# A nanobody against a DUF1659 domain

The target, a DUF1659 domain-containing protein from Veillonellaceae: MAEKQVVSGKLQLTVSYTDENNKKKNRELSFAKVKAGATAAGLMTAAQALASLQEDDLEHVKETVQYEITA

The starting nanobody: QVQLQESGGGLVQAGGSLRLSCAASGNVASIILMGWYRQAPGKEREFVAGIISDGLPLYADSVKGRFTISRDNAKNTVYLQMNSLKPEDTAVYYCAVLAPGRYDSSIKRGYWGQGTQVTVSS

Here is the predicted structure of the unmutated complex.
């Protein structure tokens, strides 16, 4: 009987900032999460908090979950 | 308006363990996130681990599997258990807290500790 097991999860943010020349720049941030089943609300709260602490503007939030299929 | 008290740093041999603590006091209602950043000499401050009020932990890839973050909401205290320490973990570790502003809760404010030195000898 096959089973699906979580092997990894990541929270991925696209954030923006204004550089020294007043130009908008983007960067990608990736954070490992260990808790399966995180809600969209919880993930958004975390993303907003991390962007705020780093003084970046939050543009996009993505979750990536990888599963291993076993028998 | 939020005061942070860090403790637990020090000198340890590679492979060893340390536990950092950070207690928040003052206007601590509705703390959104507690966690740690670190800064090695000549490097930018980098995220290590954080935990939001619902208990969701997040880690930098470089520490996943070795560090564990936890939070005691009753004490407004966050802990970082650091195992399997490597010389590259040597840095000043700063506690960070995000919370709503006391006078205007629509404004979010970051609070930072004074930092605690972690040195991992080879």
């Amino acid at each position: 009987m096959a089973e699906k097991q979580v092997v990894s999860g990541k929270l991925q943010l696209t954030v923006s900032y204004t550089d020294e020349n007043n130009k908008k720049k983007n960067r990608e941030l990736s954070f490992a999460k260990v808790k399966a089943g995180a809600t969209a609300a919880g993930l958004m709260t975390a993303a907003q908090a991390l962007a705020s602490l780093q003084e970046d503007d939050l543009e996009h939030v993505k979750e990536t979950v990888q599963y291993e299929i076993t028998a | 308006q939020v005061q942070l008290q860090e403790s637990g740093g020090g000198l340890v041999q590679a492979g060893g363990s340390l536990r950092l603590s950070c207690a928040a006091s003052g206007n601590v209602a509705s703390i959104i996130l507690m966690g740690w950043y670190r800064q090695a000499p000549g490097k930018e401050r980098e995220f290590v681990a954080g935990i939001i009020s619902d208990g969701l932990p997040l880690y930098a890839d470089s520490v996943k599997g070795r560090f564990t973050i936890s939070r005691d909401n009753a004490k407004n205290t966050v802990y970082l258990q650091m195992n399997s320490l490597k010389p590259e973990d040597t840095a000043v570790y700063y506690c960070a807290v995000l919370a709503p502003g006391r006078y205007d809760s629509s404004i979010k404010r970051g609070y930072w500790g004074q930092g605690t030195q972690v040195t991992v000898s080879s």

The site combines a target helix, whose exposed face runs from Gly42 to Leu53, with a strand and loop spanning Phe31 to Val34. The nanobody meets the helix with all three binding loops (CDRs), while CDR2 also lies along the strand. Numbering is sequential along each chain rather than following an antibody scheme, and all substitutions are in the binder.

The structures and binding changes described here are computational predictions, not observations. Each mutant is made from, and compared with, the running best.

## Contacts with the helix and strand

With leucine 33 to aspartate and tyrosine 59 to aspartate, predicted binding moves sharply downward. Leu33 originally rests against target Ala49 and Leu50, while Tyr59 touches target Val34 and shares a backbone hydrogen bond with target Ala32. The mutant cannot be placed reliably, plausibly because charges are costly to bury against nonpolar surfaces.

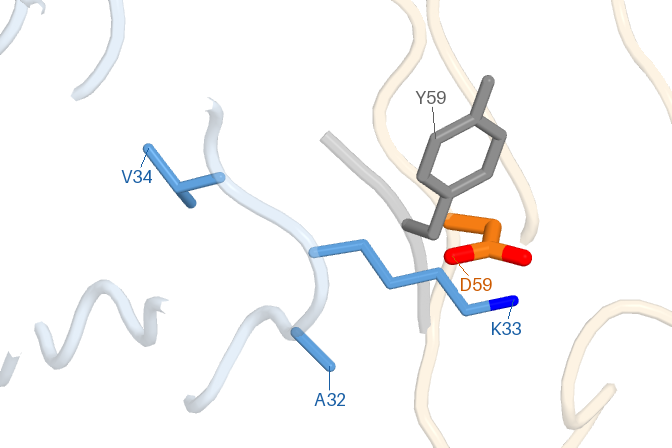
Tyrosine 59 to aspartate beside target Ala32, Lys33 and Val34, with the old side chain gray, the new one orange and target residues blue. Dashes in these pictures mark polar contacts in a single prediction; the discussion ignores those that don't recur across predictions.

For leucine 33 to proline with leucine 58 to isoleucine, the model's call is worse. Leu58 normally nestles among target Leu11, Phe31 and Lys33, but this mutant's position is uncertain. Proline restricts the backbone and isoleucine branches closer to it, so either could disturb the fit.

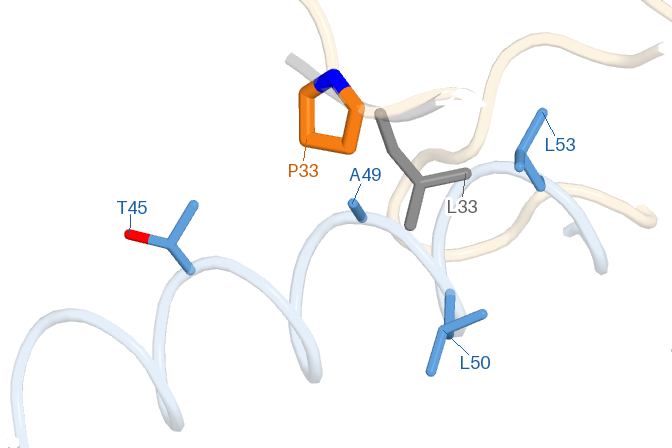
Leucine 33 to proline, laid onto the earlier pose, near target Ala49 and Leu50.

If leucine 58 to valine and tyrosine 59 to asparagine are introduced, the predicted verdict is impairment. Val58 reaches only target Phe31. Asn59 keeps the backbone bond but loses target Val34. Binder Asp61 gains a backbone bond to target Ser30, which apparently cannot make up for the lost nonpolar contact.

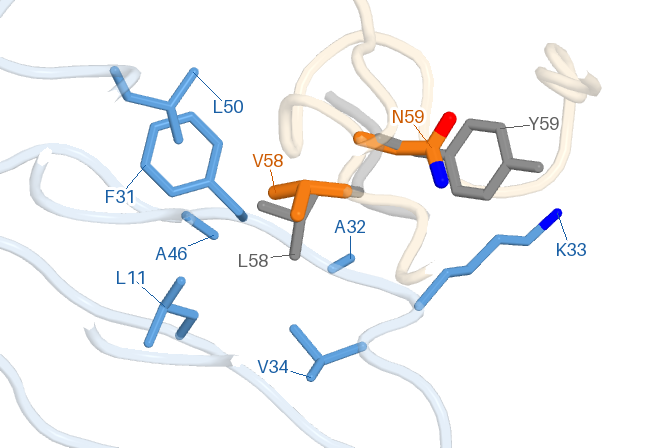
Leucine 58 to valine and tyrosine 59 to asparagine near target Leu11, Phe31 and Val34.

## CDR1 and CDR3 along the helix

After isoleucine 32 to tyrosine and glycine 110 to leucine, modelled binding falls steeply. Ile32 only grazes target Thr45 and Ala49, and Gly110 grazes target Leu53. No dependable pose emerges for the mutant, so these light contacts may not leave room for much larger side chains.

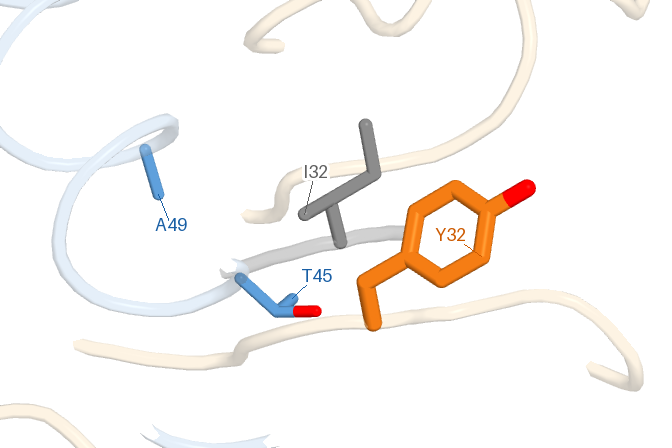
Isoleucine 32 to tyrosine near target Thr45 and Ala49.

Valine 97 to methionine with glycine 110 to phenylalanine draws a prediction of much worse binding. Both original residues lie at the fringe of target Leu53, and again the model cannot settle on an arrangement. Crowding or a distorted CDR3 is a possible cause.

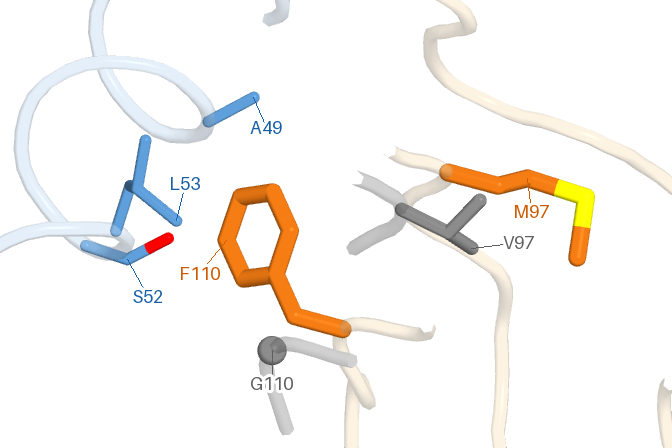
Glycine 110 to phenylalanine and valine 97 to methionine near target Ser52 and Leu53.

With leucine 98 to alanine and aspartate 104 to asparagine, the expected result is improvement. Ala98 keeps target Ala49 and Leu53 but releases Ser52. Binder Ala99 now hydrogen-bonds through its backbone to that serine, Pro100 meets target Gln48, and Ile32 meets target Thr45. Binder Tyr37 loses its hydrogen bond to target Gln54, and Ile52 loses target Gly42.

The smaller side chain may let CDR3 settle against the helix. Position 104 makes no steady contact before or after, although removing its charge could also matter. Both substitutions enter the running best.

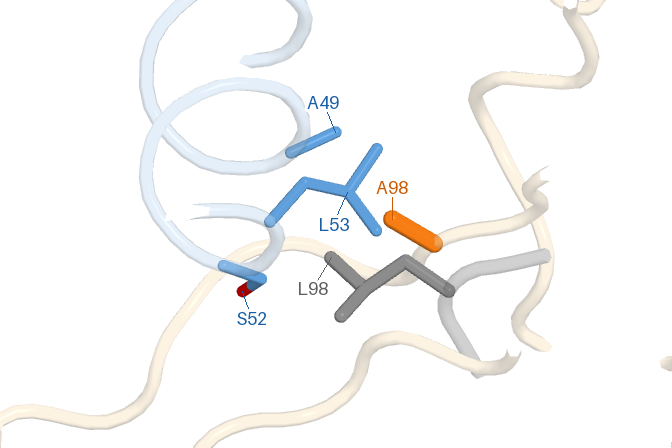
Leucine 98 to alanine beside target Ala49, Ser52 and Leu53.

Following leucine 33 to methionine and glycine 110 to phenylalanine, computed binding drops a long way. Met33 preserves the leucine's contacts, and Phe110 presses against target Ser52 and Leu53. However, the pose shifts and Ala98 loses target Ala49 and Leu53, suggesting that the ring may pry CDR3 from the helix.

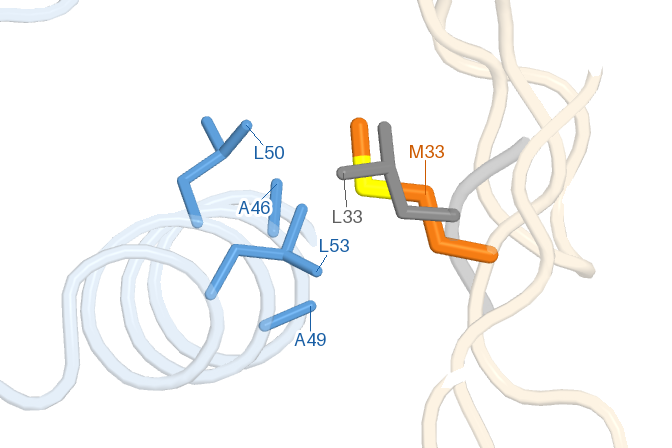
Leucine 33 to methionine near target Ala49 and Leu50.

For isoleucine 32 to leucine with proline 57 to alanine, the predicted call is better. Leu32 spans target Thr45 and Ala49, where isoleucine engaged only Thr45. Ala57, like the proline, just skims the target strand. Binder Ile52 gains target Gly42 and Thr45, and Leu56 gains target Leu43, though the Ala99 hydrogen bond disappears.

Leucine's shape may suit the helix, or alanine may relax CDR2. The two effects cannot be separated, and both substitutions are carried forward.

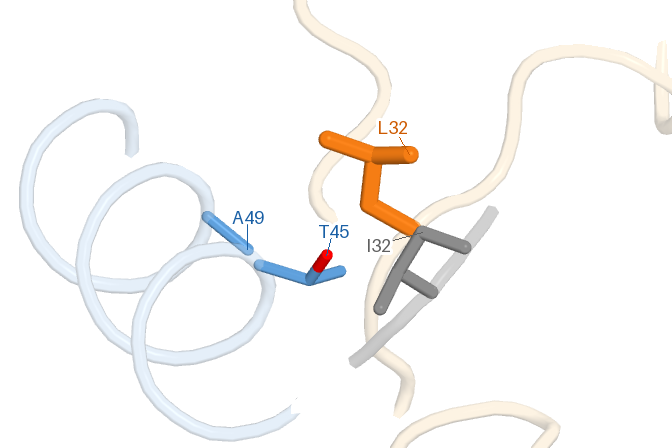
Isoleucine 32 to leucine beside target Thr45 and Ala49.

If leucine 32 to isoleucine and alanine 98 to leucine restore the original residues, the model's verdict is impairment. Leu98 regains target Ser52 and Tyr37 recovers its bond to target Gln54, but Ile32 only brushes the helix. Since Ala57 and Asn104 remain, at least one of Leu32 and Ala98 contributes to the running best's advantage.

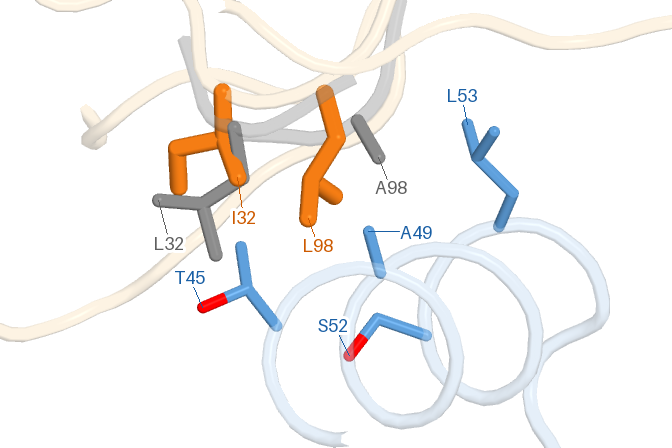
Alanine 98 to leucine and leucine 32 to isoleucine along target Thr45, Ala49, Ser52 and Leu53.

## The CDR2 face and its CDR3 neighbours

With isoleucine 52 to valine and alanine 98 to aspartate, predicted binding declines. Val52 retains target Ala46 but gives up Gly42 and Thr45. Asp98 loses target Leu53 and puts a charge beside Ala49. Both changes plausibly weaken the nonpolar seal, despite a new backbone bond between Gly110 and target Ser52.

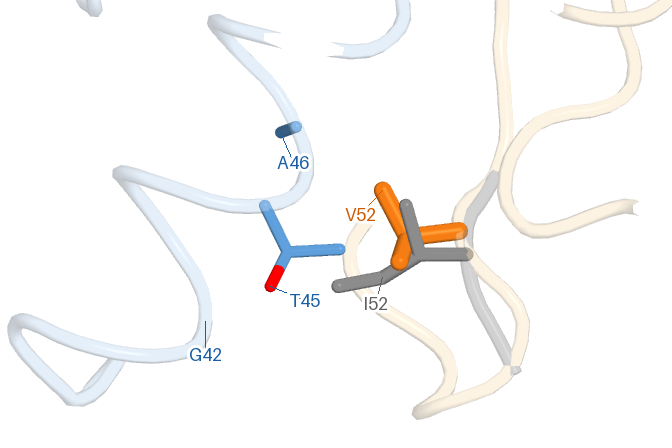
Isoleucine 52 to valine near target Gly42, Thr45 and Ala46.

Tyrosine 59 to alanine with glycine 110 to proline is modelled as worse. Ala59 keeps the backbone bond but leaves target Val34, which Ala57 now touches and hydrogen-bonds through the backbone. Pro110 meets target Leu53. Losing the tyrosine ring or the glycine's flexibility may outweigh these gains.

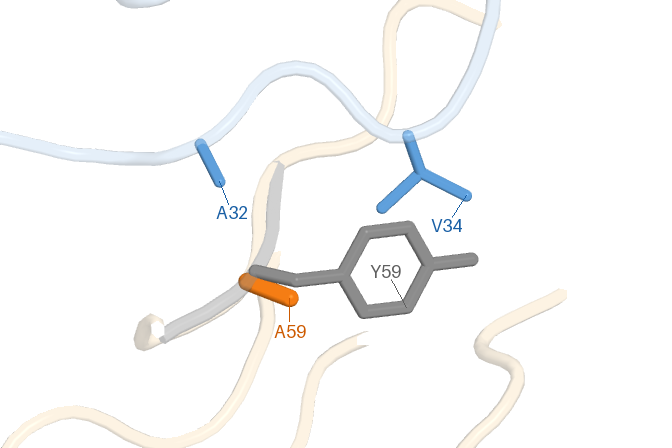
Tyrosine 59 to alanine beside target Ala32 and Val34.

When leucine 56 to phenylalanine accompanies tyrosine 59 to histidine, the predicted verdict is severe impairment. Phe56 adds target Ala38 and Ala46 to the leucine's partners, Lys33 and Leu43, while His59 preserves the tyrosine's contacts. The contacts do not explain the loss.

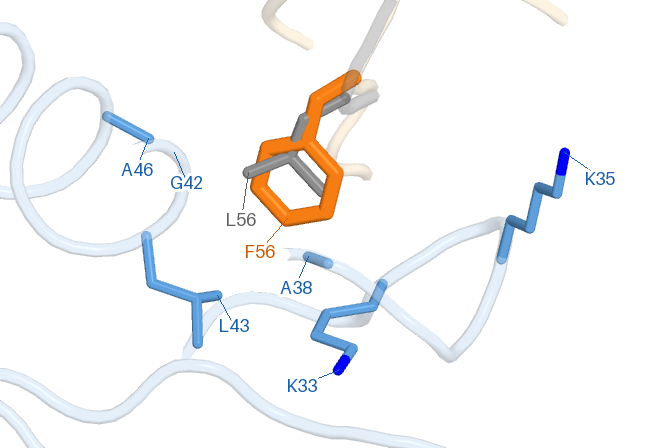
Leucine 56 to phenylalanine among target Lys33, Ala38, Leu43 and Ala46.

After leucine 56 to tyrosine and leucine 58 to isoleucine, expected binding moves far downward. Tyr56 additionally reaches target Ala38. Ile58 keeps target Phe31 but exchanges Leu11 and Lys33 for Leu50. As with valine, branching next to the backbone may prevent it from filling the space leucine occupies.

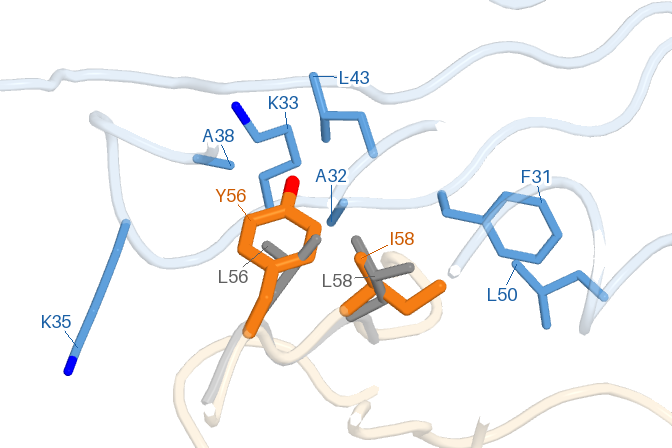
Leucine 58 to isoleucine and leucine 56 to tyrosine near target Phe31, Lys33, Leu43 and Leu50.

For leucine 56 to phenylalanine with tyrosine 59 to tryptophan, the computed call is worse. Phe56 again reaches target Ala38, but Trp59 holds only the backbone bond. Binder Phe47 loses target Leu50, and Ile52 loses target Gly42 and Thr45, so the larger rings may unseat their neighbours. Alongside Phe56, tryptophan appears less costly than histidine.

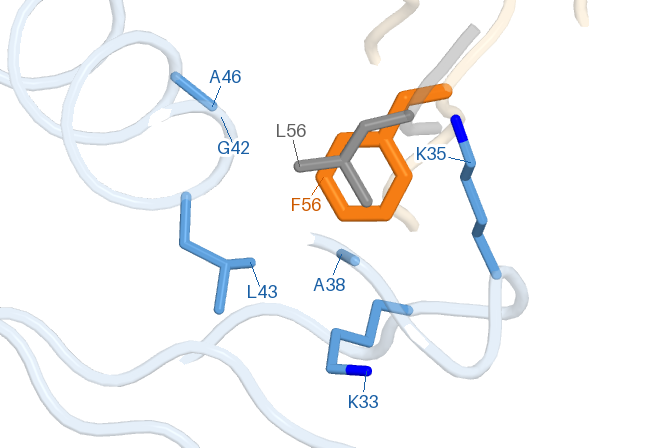
Leucine 56 to phenylalanine near target Lys33, Ala38 and Leu43.

If alanine 57 to isoleucine and alanine 98 to methionine are introduced, the model expects major impairment. Ile57 gains side-chain contact and a backbone bond with target Val34, and Met98 extends to target Ser52, while Ile52 loses target Gly42. Contacts alone hardly explain so large a drop, although it fits a preference for a small residue at 98.

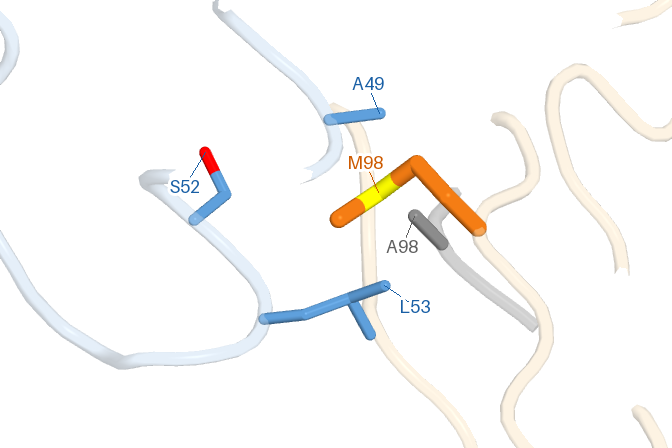
Alanine 98 to methionine beside target Ala49, Ser52 and Leu53.

With leucine 58 to aspartate and proline 100 to valine, predicted binding plunges. Leu58's contacts with target Leu11, Phe31 and Lys33, and Pro100's with target Ser52, give way to an unresolved pose. A charge in the nonpolar pocket is a likely liability, and losing proline may loosen CDR3.

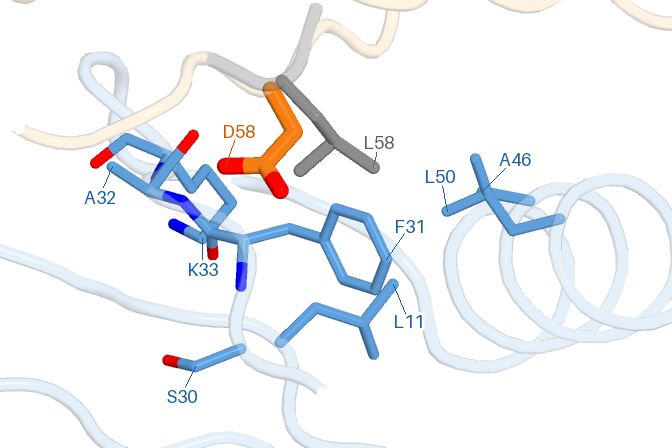
Leucine 58 to aspartate, laid onto the earlier pose, near target Leu11, Phe31 and Lys33.

## The rim of the site

Alanine 96 to valine with tyrosine 103 to leucine is predicted to be worse. Val96 turns a glancing contact with target Leu53 into a firm one. Leu103 meets target Leu58 instead of Gln48, and binder Lys108 reaches target Glu55. The loop appears to rearrange, perhaps because the tyrosine no longer holds it against the helix.

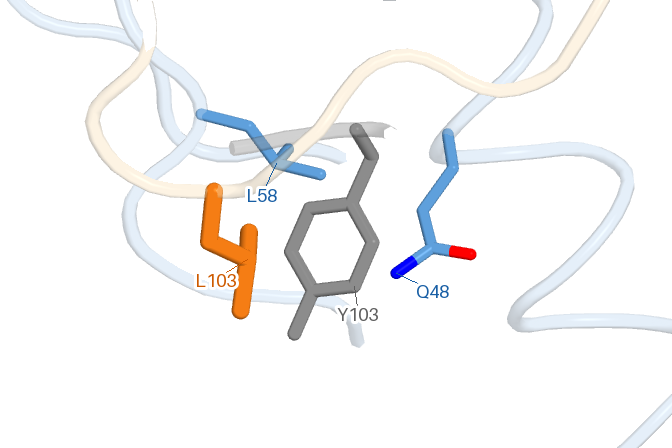
Tyrosine 103 to leucine, with the old binder laid onto the new pose, near target Gln48 and Leu58.

Given leucine 56 to phenylalanine and lysine 108 to leucine, the modelled verdict is impairment. Phe56 spreads onto target Ala38, Gly42 and Ala46. Leu108 meets target Gln48 and Ser52, replacing a charge that lay near target Glu55. Binder Leu32 and Ile52 both lose target Thr45, so the added contacts may come at the expense of the existing fit.

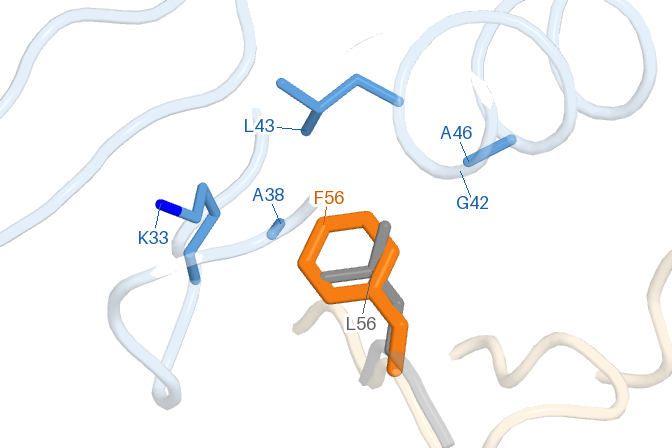
Leucine 56 to phenylalanine among target Lys33, Ala38, Gly42, Leu43 and Ala46.

## What the target asks of a binder

The best design overall combines isoleucine 32 to leucine, proline 57 to alanine, leucine 98 to alanine and aspartate 104 to asparagine. Its interface is modelled with confidence, and its predicted binding is far better than that of the starting nanobody.

Its sequence: QVQLQESGGGLVQAGGSLRLSCAASGNVASILLMGWYRQAPGKEREFVAGIISDGLALYADSVKGRFTISRDNAKNTVYLQMNSLKPEDTAVYYCAVAAPGRYNSSIKRGYWGQGTQVTVSS

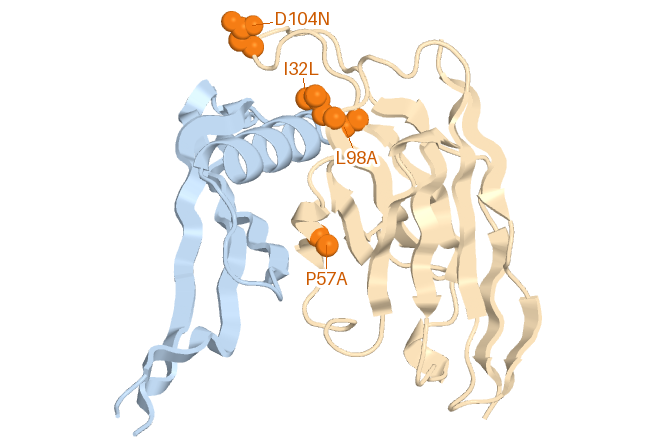
The final complex, with the target pale blue, the binder pale orange and side chains that differ from the start as orange spheres.

The predictions favor closely fitted nonpolar side chains along the target helix. Binder Leu32, Leu33 and Ile52 cover the stretch from target Gly42 to Leu50. A small, uncharged residue suits position 98, beside target Ala49 and Leu53, and binder Tyr37 and Trp112 also enclose that leucine. Binder Pro100 and Tyr103 meet target Ser52 and Gln48.

On the strand side, the predictions favor leucine at 56, against target Lys33 and Leu43, and leucine at 58, joining binder Phe47 on target Phe31. Tyrosine is preferred at 59, where it pairs a backbone bond to target Ala32 with contact on Val34.

They argue against aspartate on the nonpolar face, aromatic rings at 56, shorter or beta-branched residues at 58, long side chains at 98, and replacing Gly110. Because substitutions come in pairs, each preference is an inference, firmest where it recurs with different partners. On this target, additional contacts often accompany poorer predicted binding, so a new side chain should be judged by how well the whole interface fits around it.